# Mutating a nanobody against a Deinococcus RelE/ParE family toxin

The target was a type II toxin-antitoxin system RelE/ParE family toxin from Deinococcus, possibly one domain of it: MPRKKKPTEPATTPTFEFLVKFDAHAAADLERIDDHATVTAILQQSMGLRTEPLKQGKPLKKALKGYRCVQVTGQHHQIVYRVIKQAENVVIAVVSVHINRDRDANDSAGDRLR

The starting nanobody, numbered sequentially rather than by an antibody scheme: QVQLVETGGGLVQAGGSLRLSCATSGFTYDLPLIGWYRQAPGKERELVASIFSSGATNYADSVKGRFTISRDNAKNTISLEMNSLKPDDTAVYYCNILDLNILRLSNWGQGTQVTVSS

Predicted structure:
């Protein structure tokens, strides 16, 4: 059967492709998590970053300016990511997955980078 | 394109054992996470065992200590050894490969039926 007439999709600007990438450090972080439910939740949260990544989480400050942090739903973990706009892509680079030990995780994260 | 073929299912009595095999071809992922999933009638598909490229493994609590995932890179196969099977393990079992570089699962194979009778 012929399909319903194809909808005329606007051929204006190219549609950005949203790509989520774990870098090697983030992949290693994921690997060290022993709890299966936690790993699953992190993967689901990360896949969700393809939708409006700049409206999720909160921006980080100081040494992590330009990065964002989102809480993993139902877990004590946070995902640190940044959004890189390119000509045809939006890349959501996940660079860290870590336990949010304290809500005052005061952004002395610069100390962590040292 | 990734091709996944699951084999090794069957009917076993509770307490029995089965070894599932997954033939994989066509994947070239740098950061693959390979997993076994299962779907019981009326339930959603669930991840029950996974193995990272480093060889590190992860198991759902319901199967931990009874199931063992392993991979043979030379043969491009992934195995799930299932011991002490329970009726609750009855499901269609699927393997899949998650590409961590784009957080995308491969296409699903047909799966292999495991039935555990009481």

Every structure and change in binding described here was computed, and none was measured.

Trial 1. The binder took three mutations: N58A, L100V and L103E. In CDR2, N58 had hydrogen-bonded to the target's H36 and to the backbone of D34. In CDR3, L100 had paired backbones with target F22 and rested on L30, while L103 lay against V20, F22, S46 and M47. In our computational screen, the trio was predicted to weaken binding sharply. No reliable pose emerged. Losing the asparagine's hydrogen bonds and pushing a charge into a greasy patch were both plausible causes.

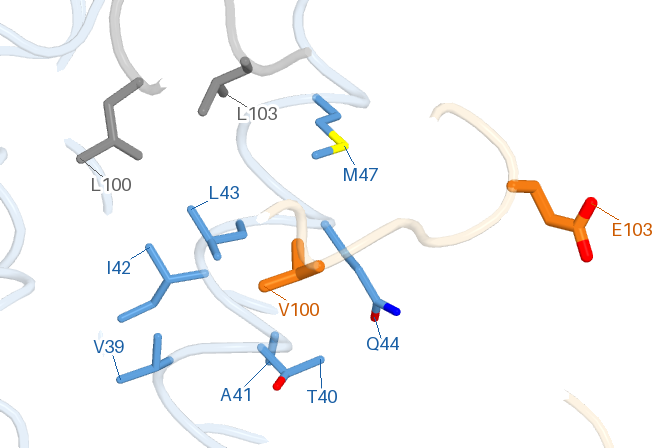
L100V and L103E overlaid on the earlier pose near target L43 and M47, with old side chains gray, new ones orange and target residues blue. Only one of the repeated predictions is pictured each time, with dashes for its possible hydrogen bonds; a bond that most other predictions lack is treated as absent in the text.

Trial 2. A56I in CDR2 came with N101Y in CDR3. A56 had only grazed target E31, and N101 had brushed the target strand at V20, K21 and F22. In silico, the variant's affinity declined relative to the running best. Its placement was uncertain. Both side chains grew, so crowding at either site may have been responsible.

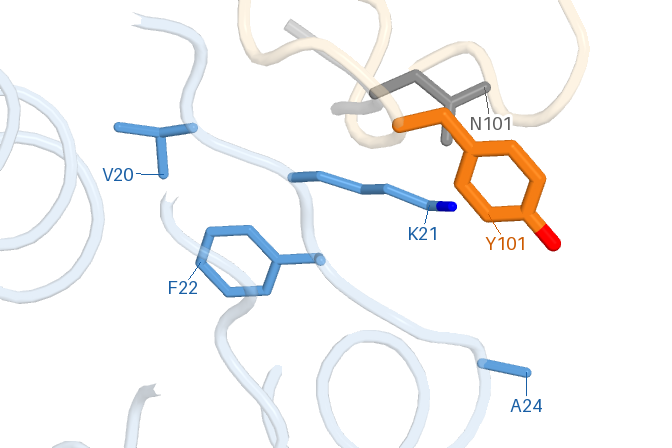
N101Y beside target V20, K21, F22 and A24.

Trial 3. S54T changed a CDR2 serine that had hydrogen-bonded to E31 on a target helix. The variant was predicted to bind more strongly, and it became the running best. T54 kept the hydrogen bond and also packed against E31, suggesting that the extra methyl group added contact while the hydroxyl went on doing its job. The predicted gain came despite the binder's framework D61 now sitting near the target's like-charged D35.

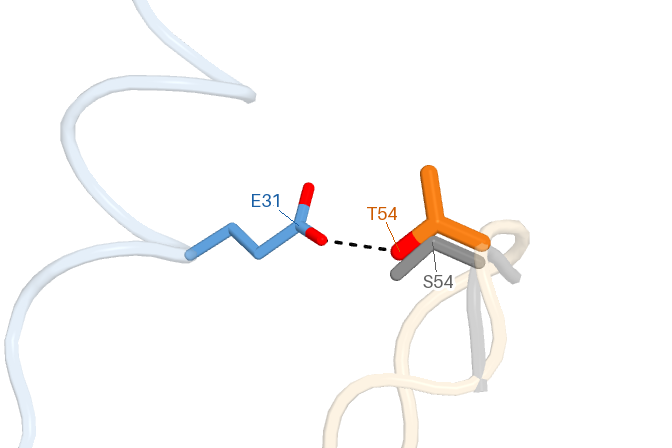
S54T next to target E31.

Trial 4. L33I in CDR1 was combined with N58E and Y59F in CDR2. L33 and Y59 had lightly touched target L43 and H36, respectively. N58 was by now hydrogen-bonded to H36 and the backbone of target I33 and D34. The variant's affinity was estimated to be far below that of the running best, with no dependable pose. N58E was the natural suspect, since glutamate cannot donate hydrogen bonds as an amide does and would face the acidic D34 and D35, but it was not tested alone.

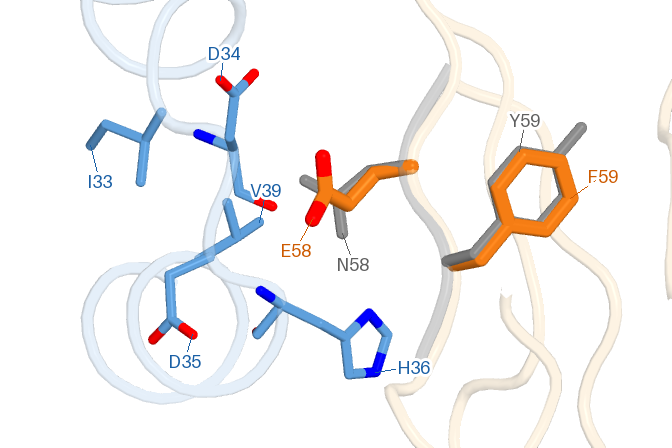
N58E and Y59F overlaid on the earlier pose, by target I33, D34, D35 and H36.

Trial 5. Next came L33Y, Y59F and L100D. The binder's L33 and Y59 had only skimmed target L43 and H36, whereas L100 shared a backbone hydrogen bond with F22. The variant was expected to bind much less tightly than the running best, and it could not be placed with confidence. Aspartate has the same backbone as leucine, but its charge may have been costly in such nonpolar surroundings. The larger ring at 33 could also have contributed.

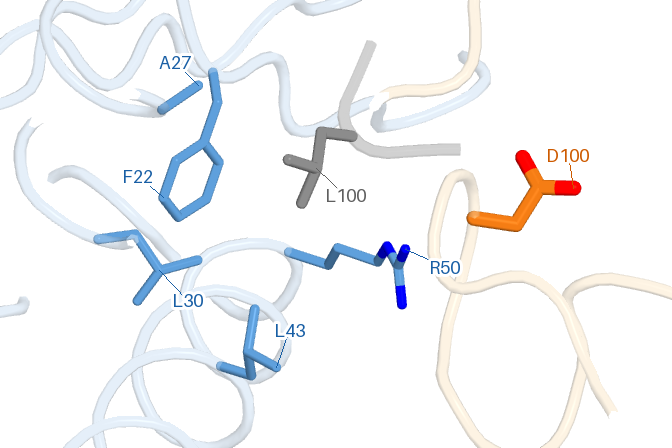
L100D overlaid on the earlier pose, among target F22, A27, L30 and L43.

Trial 6. This variant carried L31D, T54I and Y59F. L31 in CDR1 had leaned on target A27, T54 had both hydrogen-bonded to and packed against E31, and Y59 had grazed H36. Our screen predicted a large loss of binding and gave no trustworthy pose. Isoleucine lacks threonine's hydroxyl, and aspartate traded a nonpolar contact for a charge, so either might have hurt. Y59F had only ever appeared in company, leaving its own effect unknown.

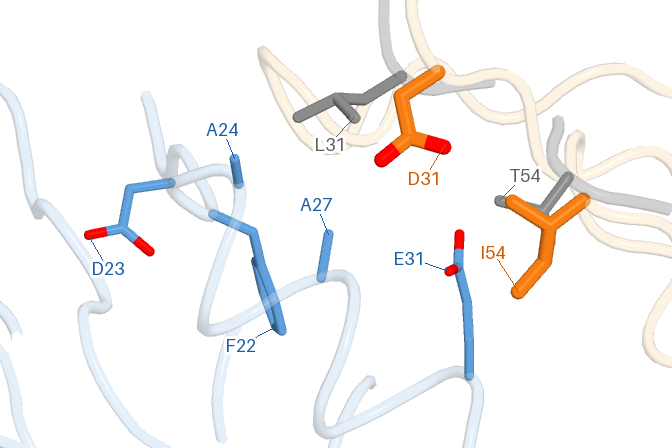
L31D and T54I near target D23, A24, A27 and E31.

Trial 7. N101D was tried alone, at the CDR3 asparagine that brushed target V20, K21 and F22. In silico, affinity fell relative to the running best. Yet D101 formed a salt bridge with K21, so the contacts did not explain the result. An exposed ion pair does not always repay the cost of drawing its charges out of water.

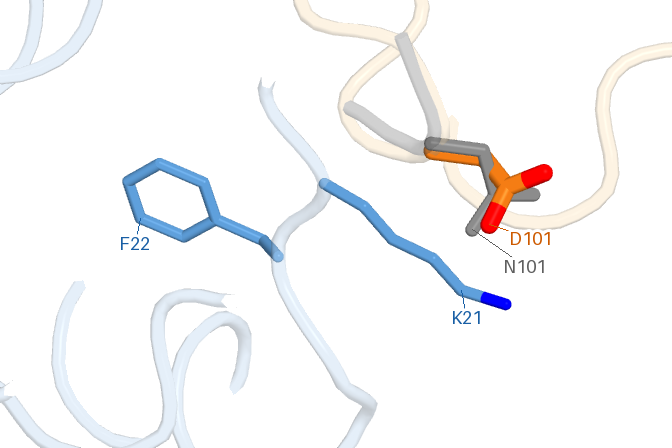
N101D alongside target K21 and F22.

Trial 8. R104N replaced a CDR3 arginine that had formed a salt bridge with E17 on the target strand. The variant was predicted to bind far less strongly, and no convincing pose was found. Here a single mutation accounted for the change. Asparagine is short and neutral, which suggested that the position needed length, positive charge or both to engage E17.

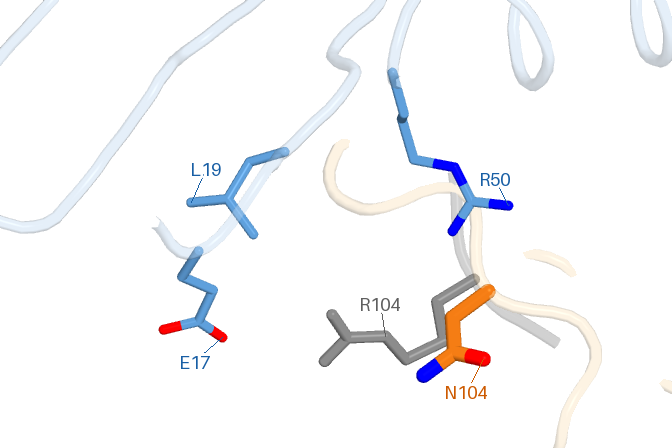
R104N with target E17, L19 and R50.

Trial 9. L31R, N101D and I102T were made together. The binder's L31 had rested on target A27, N101 had skimmed V20 through F22, and I102 had hydrogen-bonded through its backbone to R50. Affinity was estimated to be much higher than that of the running best, and all three mutations were carried forward. R31 packed against A24 instead, D101 still only skimmed the strand, and T102 kept the bond to R50. These modest shifts did not explain so large a gain. Because N101D alone had been unfavorable, the benefit presumably came from the other mutations or from the combination.

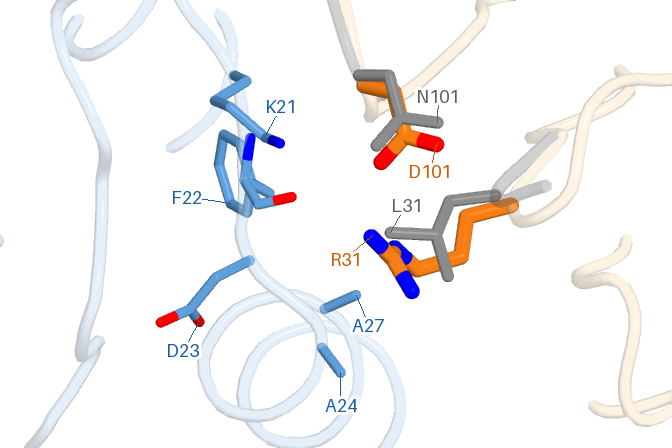
L31R and N101D near target K21, F22, A24 and A27.

Trial 10. L100E, D101F and L103Y all fell in CDR3. L100 had paired backbones with target F22, and D101 had lightly touched the same strand. L103 had paired backbones with V20, hydrogen-bonded to R50 and nestled among V20, F22, S46 and M47. The variant was expected to bind far less tightly than the running best, and its pose was unresolved. A charge and two bulky rings may have been more than this closely fitted loop could accommodate.

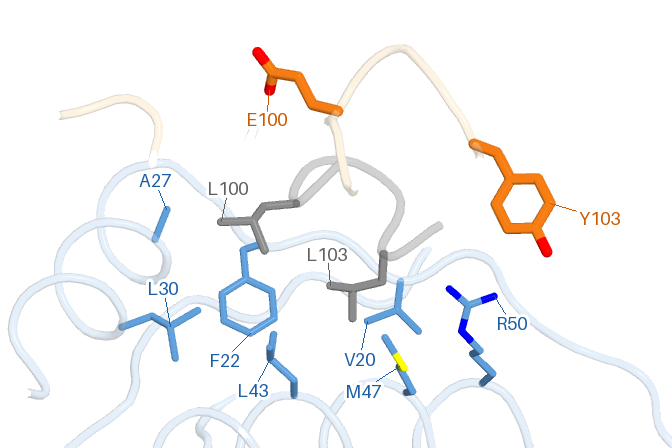
L103Y and L100E overlaid on the earlier pose, around target V20, F22, L30 and M47.

Trial 11. The mutations were R31T, Y59L and L100S. The binder's R31 had lain against target A24, Y59 had just reached H36, and L100 had held the backbone of F22. Our screen predicted much weaker binding, without a reliable pose. Every side chain shrank, so lost packing was a reasonable guess, although no single mutation could be blamed.

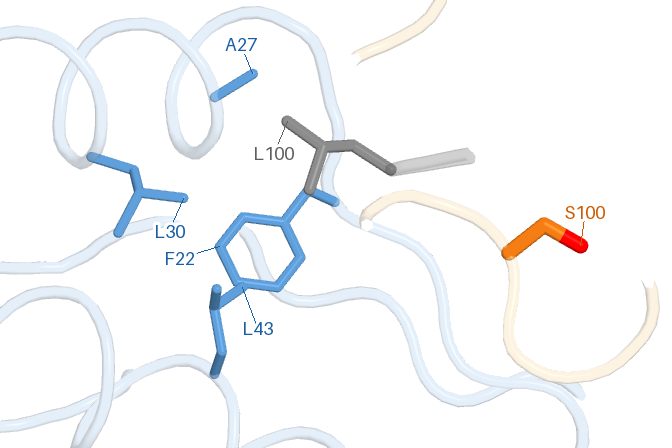
L100S overlaid on the earlier pose, near target F22, A27, L30 and L43.

Trial 12. L33F was paired with A56R. The binder's L33 had grazed target L43, and A56 by this point sat against E31. In silico, affinity dropped below that of the running best. F33 packed on V39 and L43, while R56 kept contact with E31, hydrogen-bonded to its backbone and formed a salt bridge with D34. The added contacts offered no explanation for the decline.

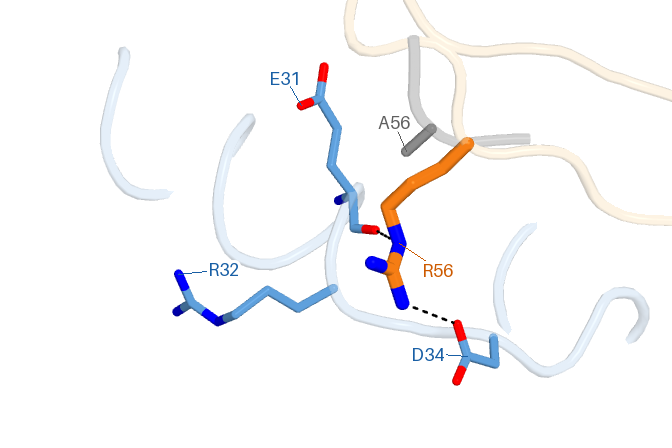
A56R beside target E31, R32 and D34.

Trial 13. A56R was then made by itself, again replacing the alanine that rested on target E31. This variant was predicted to bind less strongly than the running best. R56 made the same contacts with E31 and D34, so the arginine was enough to cause a predicted loss without L33F. Immobilizing a long, flexible, well-hydrated side chain may have cost more than its bonds returned.

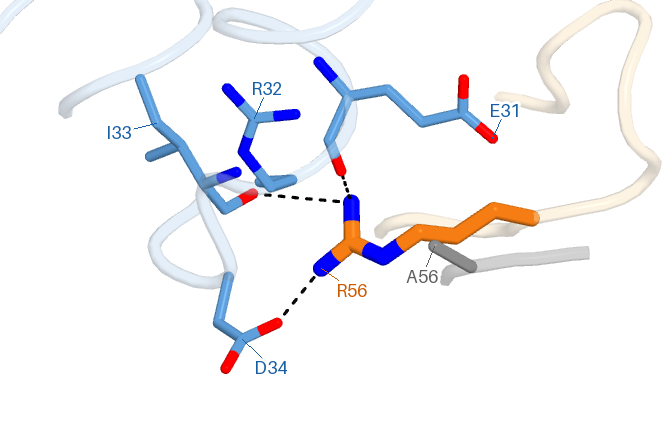
A56R with target E31, R32, I33 and D34.

Trial 14. R31L, N58R and D101P came as a set. R31 had contacted target A24, N58 had hydrogen-bonded to H36 and the I33 and D34 backbone, and D101 had brushed V20 through F22. Affinity was estimated to be far lower than that of the running best, and the binder's position was uncertain. Arginine may have been too long for the asparagine's site, and proline could have distorted CDR3 where it met the target strand.

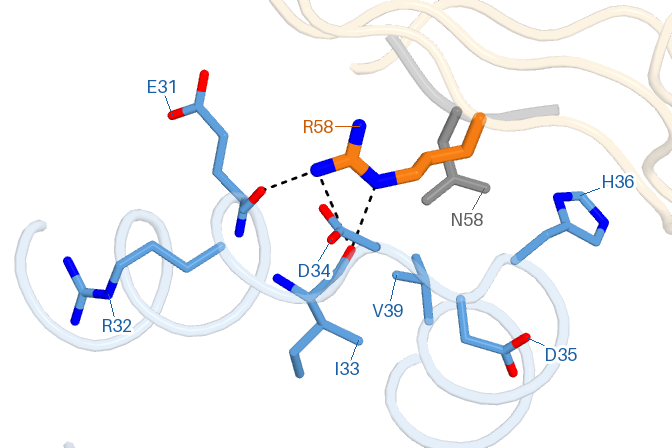
N58R by target I33, D34, D35 and H36.

Trial 15. F52E in CDR2 joined L100I and T102I in CDR3. F52 had lain across target L30 and E31, while the backbones of L100 and T102 had hydrogen-bonded to F22 and R50, respectively. The variant was expected to bind much less tightly than the running best, with no credible pose. Swapping an aromatic ring for a negative charge beside E31 seemed the likeliest cause, though the CDR3 mutations could not be excluded.

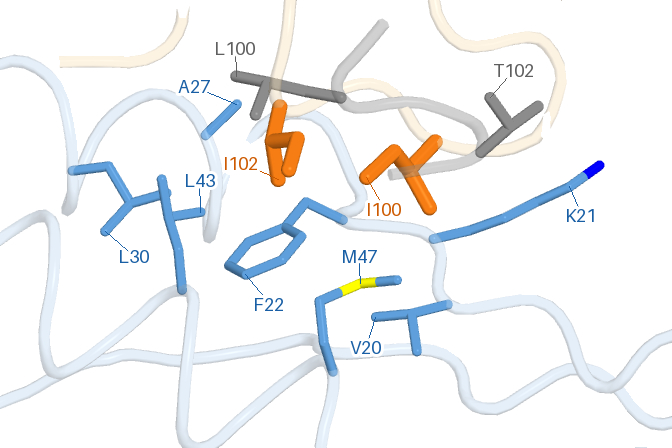
L100I and T102I near target V20, K21, F22 and L30.

Trial 16. T54Y and A56Y changed two CDR2 residues that both packed on target E31, with T54 also hydrogen-bonding to it. Our screen predicted a steep fall in binding and could not settle on a pose. Two tyrosines were probably too bulky for sites where small residues sat close to the helix.

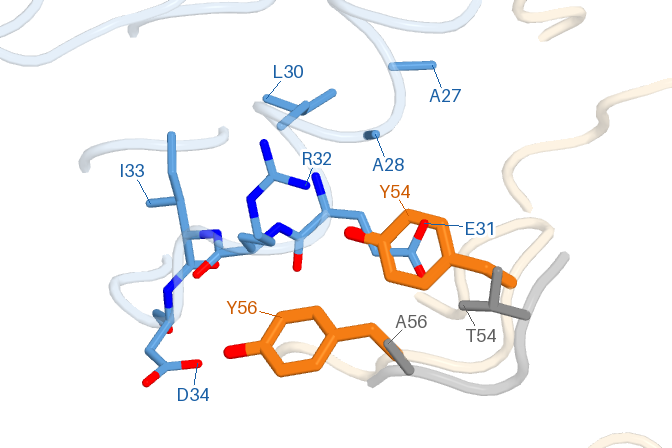
A56Y and T54Y overlaid on the earlier pose, against target A27, L30, E31 and D34.

Trial 17. R31Q was combined with L105F. The binder's R31 had rested on target A24, and L105 in CDR3 had made no lasting contact. In silico, affinity improved over the running best, and both mutations were kept. Q31 hydrogen-bonded to the backbone of target F22, and F105 packed against M47. An amide suits an exposed backbone, and an aromatic ring suits methionine, so either or both may have helped.

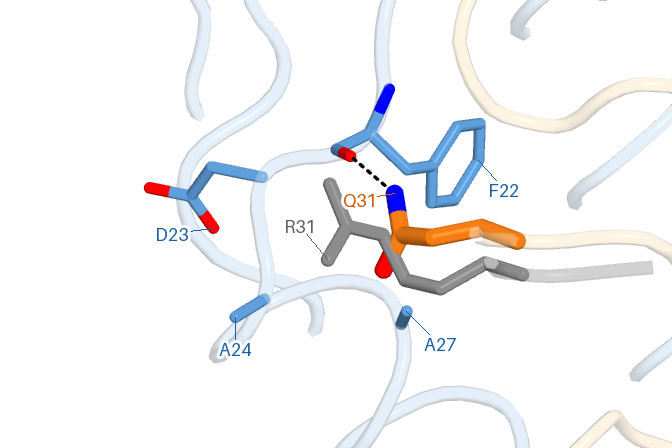
R31Q near target F22, D23, A24 and A27.

Trial 18. L33F was paired with R104K. The binder's L33 had only brushed target L43, while R104 had formed a salt bridge with E17 and a hydrogen bond to the F18 backbone. The variant was predicted to bind about as strongly as the running best, which stayed in place. F33 packed on V39 and L43, and K104 kept the salt bridge but lost the bond to F18. Both mutations may have been neutral, or their effects may have canceled. Set beside R104N, the result suggested that a long, positive side chain was what mattered at 104.

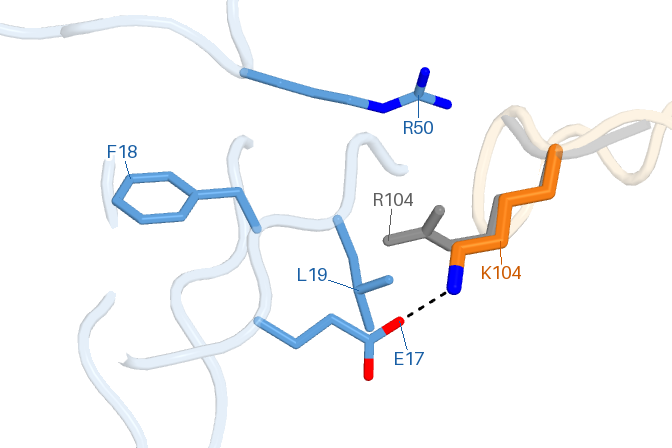
R104K with target E17, F18, L19 and R50.

The overall best was the design from trial 17, which differed from the start by L31Q, S54T, N101D, I102T and L105F. It was predicted to bind far more strongly than the starting nanobody, with a confidently modeled interface.

Its sequence: QVQLVETGGGLVQAGGSLRLSCATSGFTYDQPLIGWYRQAPGKERELVASIFSTGATNYADSVKGRFTISRDNAKNTISLEMNSLKPDDTAVYYCNILDLDTLRFSNWGQGTQVTVSS

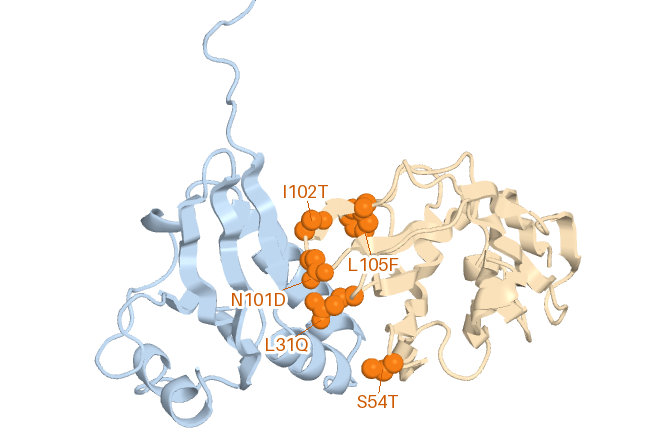
The whole final complex, with the target pale blue, the binder pale orange and side chains that differ from the start shown as orange spheres.

Against this target, the predictions favored a CDR3 laid along the strand from E17 to F22. In the final model, the binder's L100 paired backbones with target F22, and T102 and L103 did so with V20. D101 formed a salt bridge with K21, although aspartate there had not helped on its own. Position 104 appeared to need a long, positive side chain for E17. Nonpolar residues at 98, 103 and 105 covered the patch around target L43 and M47, and the binder's Q31 offered an amide to the F22 backbone.

Around target L30 through H36, the favored binder residues were an aromatic F52, a small hydroxyl-bearing T54, a small A56 and a hydrogen-bonding N58, with framework L47 and A60 against H36.

The predictions argued against a short, neutral residue at 104 and against arginine at 56, despite its salt bridge. They also disfavored every variant that replaced F52, N58, L100 or L103, or put bulk at 54 or 56, though most of that evidence came from mutations made together.